The starting design is a helical minibinder of 94 residues that lays its third and fourth helices against a largely helical surface of an ATPase from Leifsonia. Structures and outcomes alike come from computation, so every effect on binding is a plausible estimate and not a measurement.

The target, possibly a single domain of the protein, is: MPKDDRTRGELEDAHRDENLAARRRIDHAEEAVAHYRSRMTSMQESFYEFAARNDAANDPEFRTALQNVTDEIDRNVREASAAIARLEEEHQAALARQARELDDHADAQREKRQATD

The starting binder is: MEEVEKEMEEKFKEVLKELEELIKEVSDDDDDDIDELLKLLKKLKKSKNYSPILFEFLEFFAELLKQMIELGVSKEIIREVVKEGKNEMKKFIN

The predicted pose of the binder on its target:
Amino acid sequence: MPKDDRTRGELEDAHRDENLAARRRIDHAEEAVAHYRSRMTSMQESFYEFAARNDAANDPEFRTALQNVTDEIDRNVREASAAIARLEEEHQAALARQARELDDHADAQREKRQATD
Amino acid sequence: MEEVEKEMEEKFKEVLKELEELIKEVSDDDDDDIDELLKLLKKLKKSKNYSPILFEFLEFFAELLKQMIELGVSKEIIREVVKEGKNEMKKFIN
Repeated sequence: MPKDDRTRGELEDAHRDENLAARRRIDHAEEAVAHYRSRMTSMQESFYEFAARNDAANDPEFRTALQNVTDEIDRNVREASAAIARLEEEHQAALARQARELDDHADAQREKRQATD
Repeated sequence: MEEVEKEMEEKFKEVLKELEELIKEVSDDDDDDIDELLKLLKKLKKSKNYSPILFEFLEFFAELLKQMIELGVSKEIIREVVKEGKNEMKKFIN
């Protein structure tokens, strides 16, 4: 003793707080990826515009160098998106656990009522 | 939280060191644009401005320089890219 003496409402409040935190974490990560992509696109455009104004636009090694940087940016976005997908999976697993905790709490309350009858 | 800020500071210092080394690799002693860029990097090291936007630009610029060197882009083109990178960097600092 102590056992879990929480009311159903207290349990649900704890689950709500947990879910809000998980959602905030995911939303923050999604926003960070979107901002990264937007800023990297702007930088790519600036250097492509530079290349168009200069002889660099005709240099195959320069074009390959800029393409390799672009490929790295795309890889970083894919890796970040995979990390966000894992956060979503963790959140879904937490929802399933929370559902089981509510069911267990309800069963425990039902058993108490039956024992007094 | 302080571990995240310390990790970010370490990454910022690594990018600045890498960029400094790349710039020195392509420099001749007489290049005013390279000298000015190296001075800007020293100014950045002394500032406490660890902006994520500036960090992302520095990563982009360092990787572009690295690729140009590895692929054998002519020094004339590299110098023009350094000049453009310097001008873009000034926009982030001031």

On the binder's third helix, F60 and L64 sit in a hydrophobic patch around target F47 and V69, flanked by a salt bridge from E56 to target R39 and a hydrogen bond from Q67 to target N68. The fourth helix covers target F47 and F50. Target residues are labelled as such throughout; all others, and all substitutions, belong to the binder.

Round 1 tries F57L+F60Y+E80M. F57 touches target M43, E80 touches target F50, and F60 nestles among target M40, M43, Q44, F47, V69 and I73. The variant comes out about level in the prediction, and the starting design is retained. L57 and Y60 keep the same partners, while M80 also reaches target N54. Tyrosine probably serves because it preserves the aromatic ring.

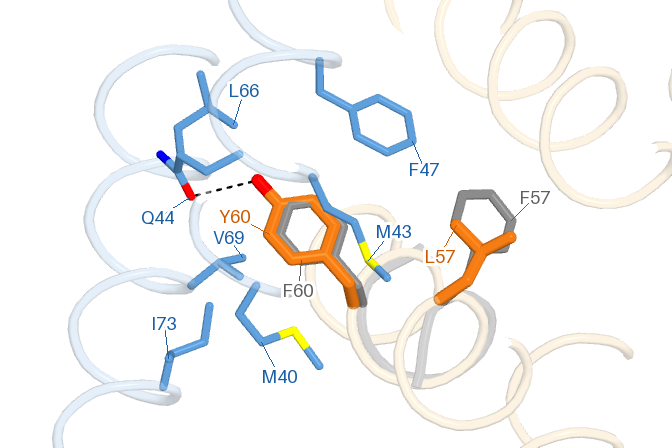
F60Y and F57L near target M40, M43, F47 and V69, with old side chains gray, new ones orange and target residues blue. Dashes in these pictures mark polar contacts in a single prediction; the text counts only contacts that most of the models share.

Round 2 puts E80Y+G85W+E88D on the fourth helix, where E80 meets target F50, G85 grazes target F47 and E88 grazes target S46. This design is expected to be a much weaker binder. It has no reliable placement on the target. Tryptophan may not fit where glycine stood, though its effect is not isolated.

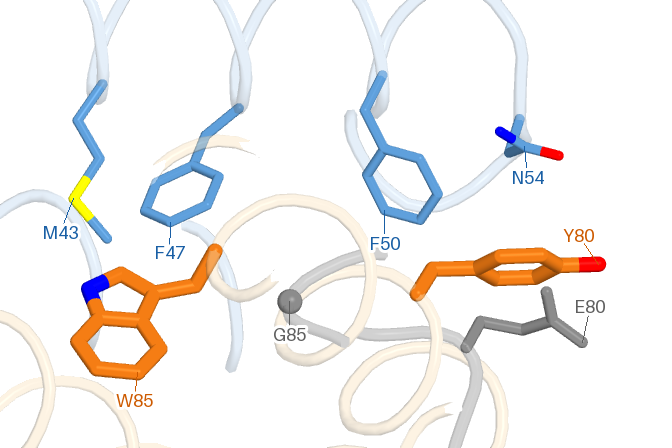
E80Y and G85W beside target M43, F47, F50 and N54.

In round 3, E63M+L64I+Q67R replaces E63, beside target V69 and E72; L64, against target F47, A65, L66 and V69; and Q67, hydrogen-bonded to target N68. The variant comes out behind in the prediction. I64 no longer reaches target F47, and R67 trades the hydrogen bond for a salt bridge to target E72. Either loss could outweigh the new charge pair.

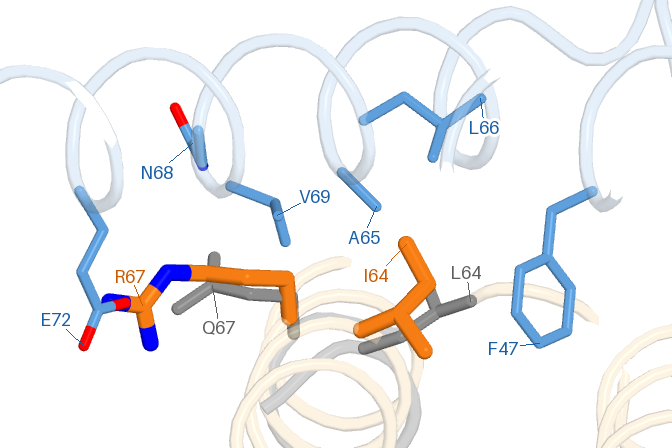
L64I and Q67R with target F47, N68, V69 and E72.

Round 4, L64T+Q67N, again alters the leucine against target F47 and the glutamine bonded to target N68. The prediction puts it far behind the starting design, with no dependable binding arrangement. Threonine offers less hydrophobic surface and asparagine has a shorter reach, so both interactions may suffer.

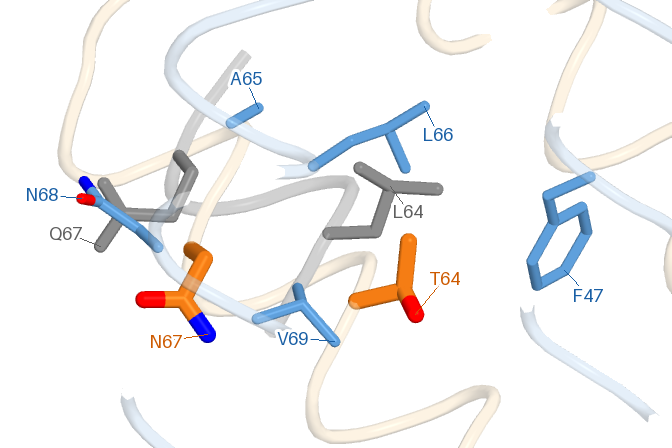
L64T and Q67N with target F47, L66, N68 and V69.

Round 5 introduces E63A+L71Q. E63 touches target V69 and lies close to the similarly charged target E72, while L71 rests on target E61, T64 and A65. The result is expected to be a stronger binder and becomes the best design so far. A63 retains target V69, and Q71 keeps the leucine's neighbours. Relief of charge repulsion is a plausible cause, although glutamine may also suit its partly polar surroundings.

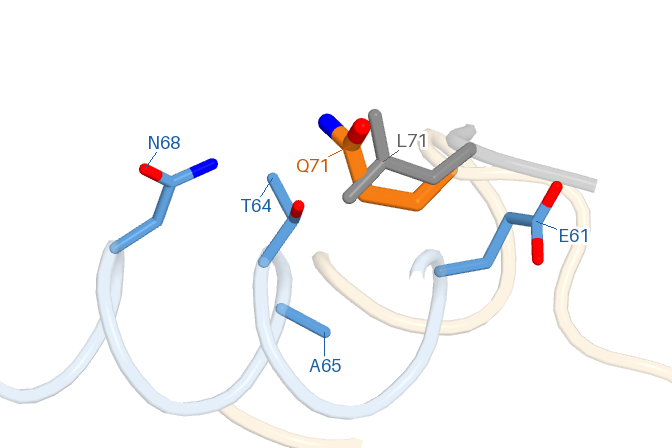
L71Q beside target E61, T64, A65 and N68.

Building on that design, round 6 adds E14K+Q67K+E80K. E14 has no lasting target contact, Q67 bonds to target N68, and E80 leans on target F50. The variant falls behind in the prediction. K67 keeps its neighbours without the hydrogen bond, and K80 moves from target F50 to target N54. The missing bond is a likely cost, echoing round 3.

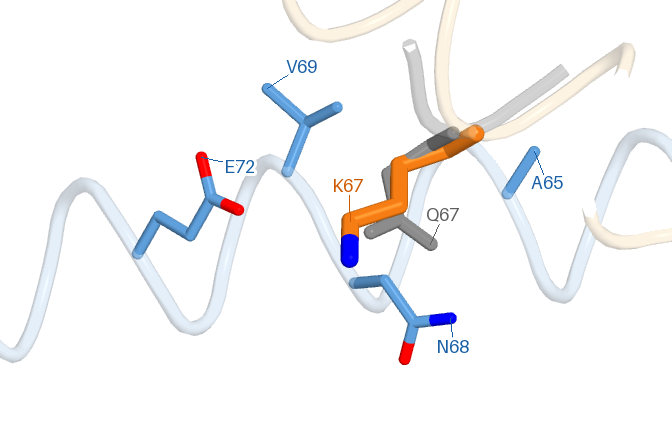
Q67K among target A65, N68, V69 and E72.

Round 7 tests E56I+F57W+F60I, where E56 touches target Y36 and M40, F57 touches target M43, and F60 fills the central patch. A much weaker binder is expected, and no convincing complex emerges. Losing the broadly engaged ring of F60 is a reasonable suspect, but the other substitutions may contribute.

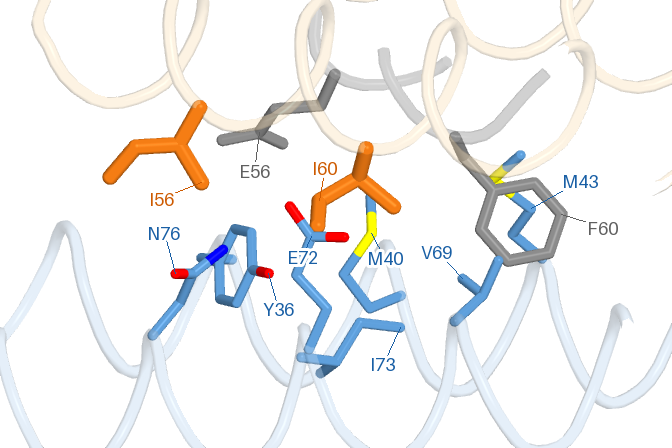
F60I and E56I near target Y36, M40, M43 and I73.

Round 8, F60M+V73G, changes that same ring and a loop valine lying against target E61 and F62. It comes out far behind in the prediction, without a trustworthy placement. Flexible methionine may be a poor substitute for a flat ring, while glycine removes a side chain and may loosen the loop.

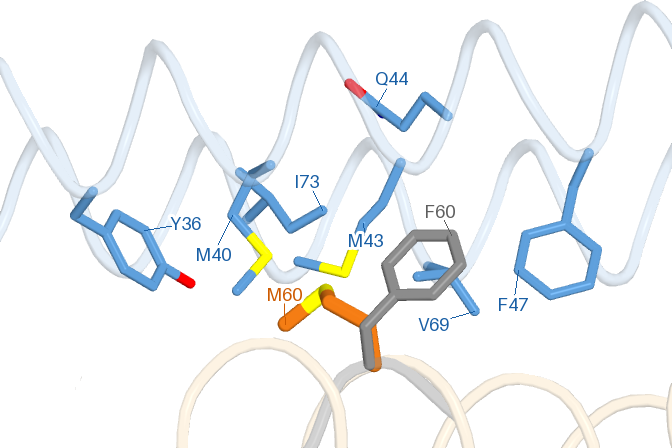
F60M, laid onto the earlier design's pose, among target M40, M43, F47 and V69.

In round 9, F57K+L64F+E80R alters the contacts of F57 with target M43, L64 with target F47, L66 and V69, and E80 with target F50. The variant is expected to be a weaker binder. F64 adds target F62 and A65, and R80 hydrogen-bonds to target N54, yet I77 loses target A56 and E84 loses target F47. The larger ring may disturb nearby packing, or lysine may suit target M43 poorly.

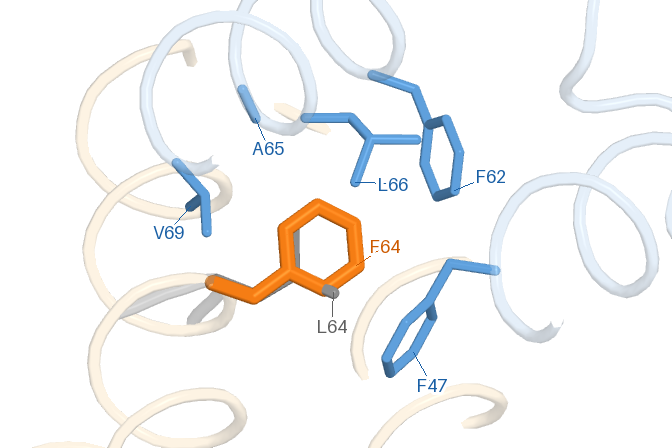
L64F among target F47, F62, A65, L66 and V69.

Round 10 combines E56I+E80Y+V81F. E56 lies against target Y36 and M40, E80 against target F50, and V81 against target F47 and F50. The combination lands far behind in the prediction. I56 now meets target R39, M40 and M43, Y80 hydrogen-bonds to the backbone of target F50, and F81 adds target A51 and F62. These gains do not explain the result; crowding at position 81 or removing an acid near target R39 might.

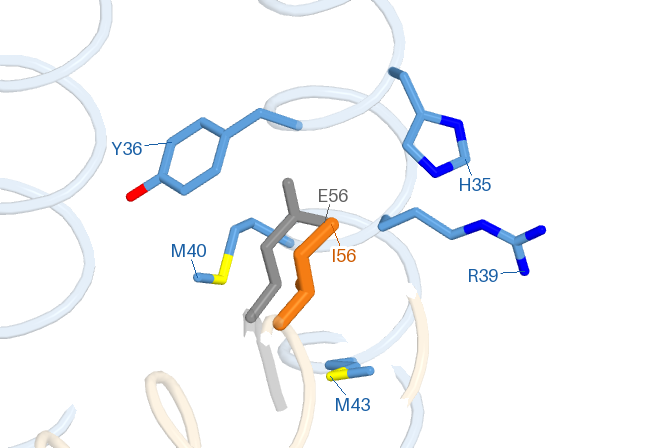
E56I beside target Y36, R39, M40 and M43.

Round 11 makes I53E+E56D+V81A, with I53 initially against target R39, E56 against target Y36 and M40, and V81 against target F47 and F50. It comes out ahead in the prediction, and all three substitutions are carried forward. D56 restores the salt bridge to target R39 seen in the starting design, E53 touches the same arginine, and A81 keeps only target F50. Better charge matching and less bulk could both help.

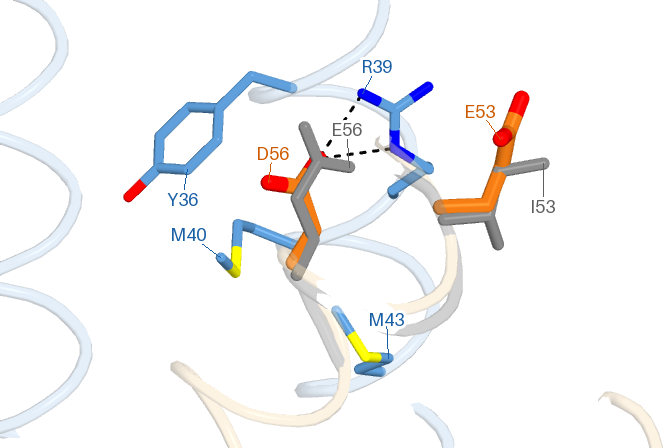
E56D and I53E with target Y36, R39, M40 and M43.

Round 12 applies L64G+Q71F to the leucine contacting target F47, L66 and V69 and the glutamine contacting target E61, T64 and A65. This variant is expected to be a far weaker binder. The binder shifts, G64 only brushes target V69, and F71 retains just target T64. Removing leucine probably leaves a hollow in the interface.

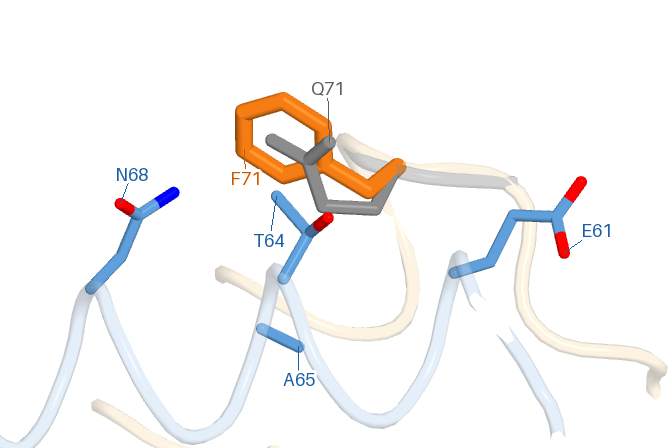
Q71F near target E61, T64, A65 and N68.

In round 13, Q71T+E80F replaces that same glutamine and E80, which now touches target F50 and N54. Predicted binding is essentially unchanged, and neither substitution is kept. T71 hydrogen-bonds to the backbone of target E61, and F80 keeps the glutamate's partners. Both positions appear tolerant of different chemistry.

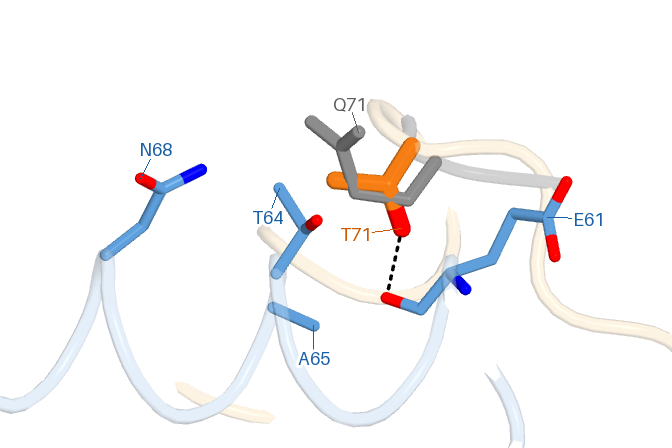
Q71T near target E61, T64, A65 and N68.

Round 14 tries E53M+L64D, changing the glutamate beside target R39 and the leucine against target F47, L66 and V69. The design comes out far behind in the prediction and finds no settled position. Burying a carboxylate among hydrophobic residues is probably costly, and losing the acid near target R39 may add to the penalty.

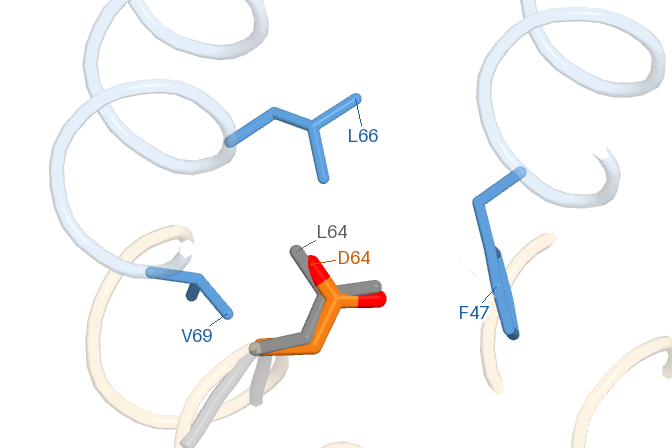
L64D, laid onto the earlier design's pose, with target F47, L66 and V69.

Round 15 brings F57W+F61M+E88I. F57 touches target M43, F61 now touches target F47, and E88 has no consistent partner. The variant is expected to be a stronger binder and becomes the best design so far. W57 and M61 preserve their contacts, while I88 reaches target S46 and F47. Extending the hydrophobic cover is a likely benefit, although the credit cannot be divided. The acceptance of W57 here also suggests that its companions caused the loss in round 7.

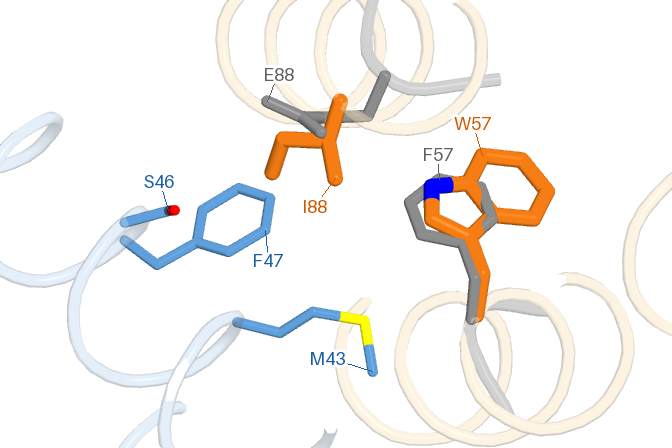
E88I and F57W with target M43, S46 and F47.

Round 16 tests K11R+A63S+E80K, where K11 makes no regular target contact, A63 touches target V69 and E80 touches target F50. The prediction shows about a tie, so the variant is set aside. S63 exchanges its nonpolar contact for a hydrogen bond to target E72, apparently an even trade, and K80 stays on target F50.

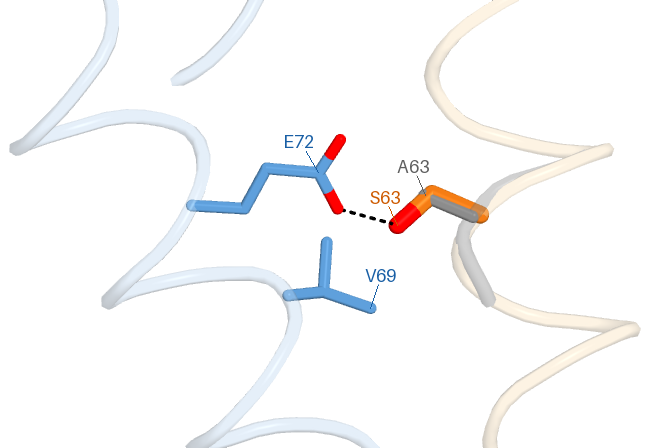
A63S beside target V69 and E72.

Round 17, L44I+Q71H+E80K, changes a leucine with no stable target partner, the glutamine against target E61, T64 and A65, and the glutamate on target F50. It is expected to bind about as well and is not adopted. H71 touches target T64 and hydrogen-bonds to target N68, perhaps offsetting the contacts it gives up.

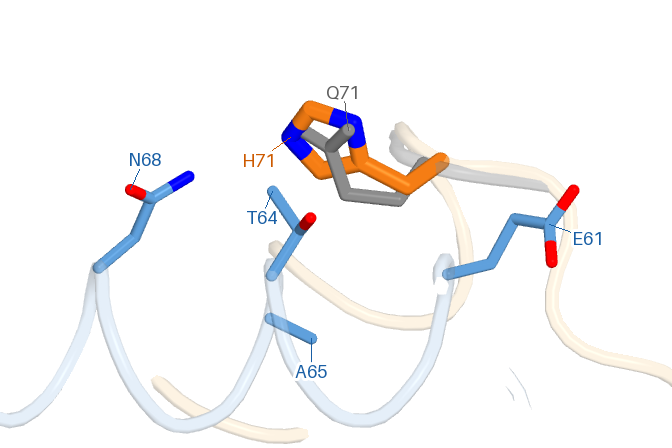
Q71H with target E61, T64, A65 and N68.

Round 18 makes F60V+I77R+E84L. F60 occupies the central patch, I77 touches target A56 and D59, and E84 lies on target F47 and F50 while forming a salt bridge with target R53. The variant comes out far behind in the prediction. V60 reaches only target M40, L84 cannot form the salt bridge, and I88 loses its contacts. A new salt bridge from R77 to target D59 seems unable to compensate for the emptied centre.

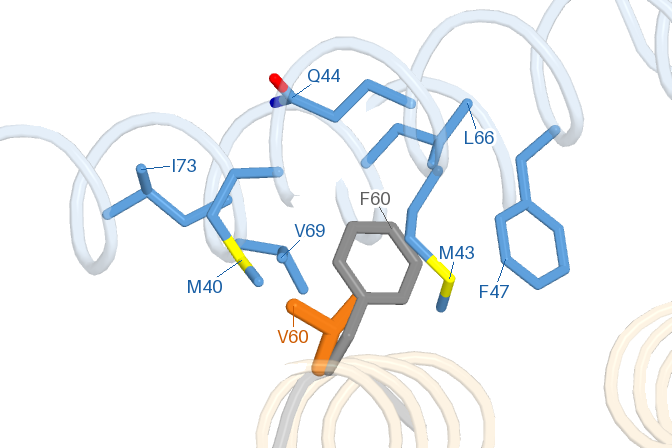
F60V among target M40, M43, F47, V69 and I73.

In round 19, E10K+E80K reverses the charges of E10, which has no persistent target contact, and E80, which rests on target F50. The variant comes out level in the prediction and is not kept. K80 still touches target F50, suggesting that this contact depends little on charge and that Q67K is the likelier liability in round 6.

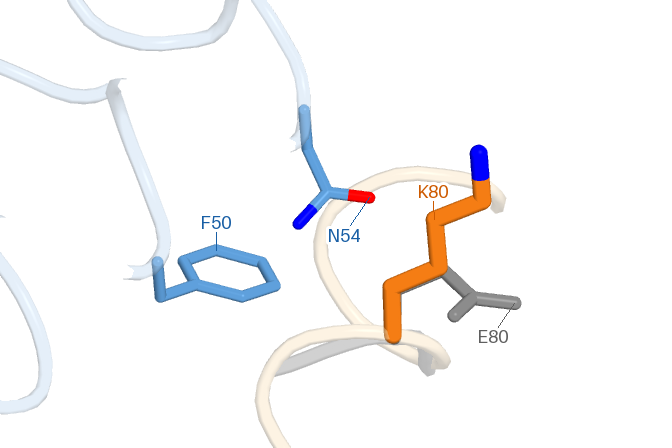
E80K beside target F50 and N54.

The overall best design is that of round 15, which carries I53E+E56D+F57W+F61M+E63A+L71Q+V81A+E88I. Its interface is modelled with confidence, and it is expected to be a much stronger binder than the starting design.

Its sequence is: MEEVEKEMEEKFKEVLKELEELIKEVSDDDDDDIDELLKLLKKLKKSKNYSPELFDWLEFMAALLKQMIEQGVSKEIIREAVKEGKNIMKKFIN

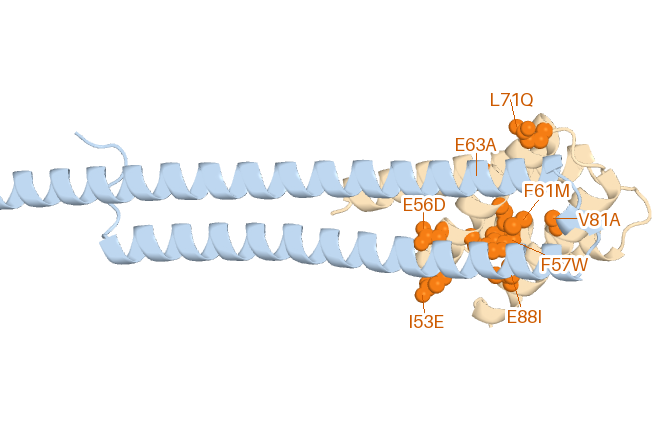
The whole final complex, with the target pale blue, the binder pale orange and side chains that differ from the start as orange spheres.

Against this target, the predictions favor an aromatic ring at binder position 60 and leucine at 64, together filling the hydrophobic patch around target F47 and V69. Every variant lacking either falls behind, although each also carries other substitutions. The same holds for glutamine at 67, which hydrogen-bonds to target N68. Around this centre, the favored design has acids at 53 and 56 facing target R39, a small uncharged residue at 63 near target E72, alanine at 81, and hydrophobic side chains at 57, 61 and 88 covering target M43 and F47. Positions 71 and 80 accept varied chemistry. The predictions argue against shrinking the central side chains or making position 64 polar, and more tentatively against isoleucine at 56 and large rings at 81 or 85. New peripheral contacts are not expected to make up for a disrupted centre.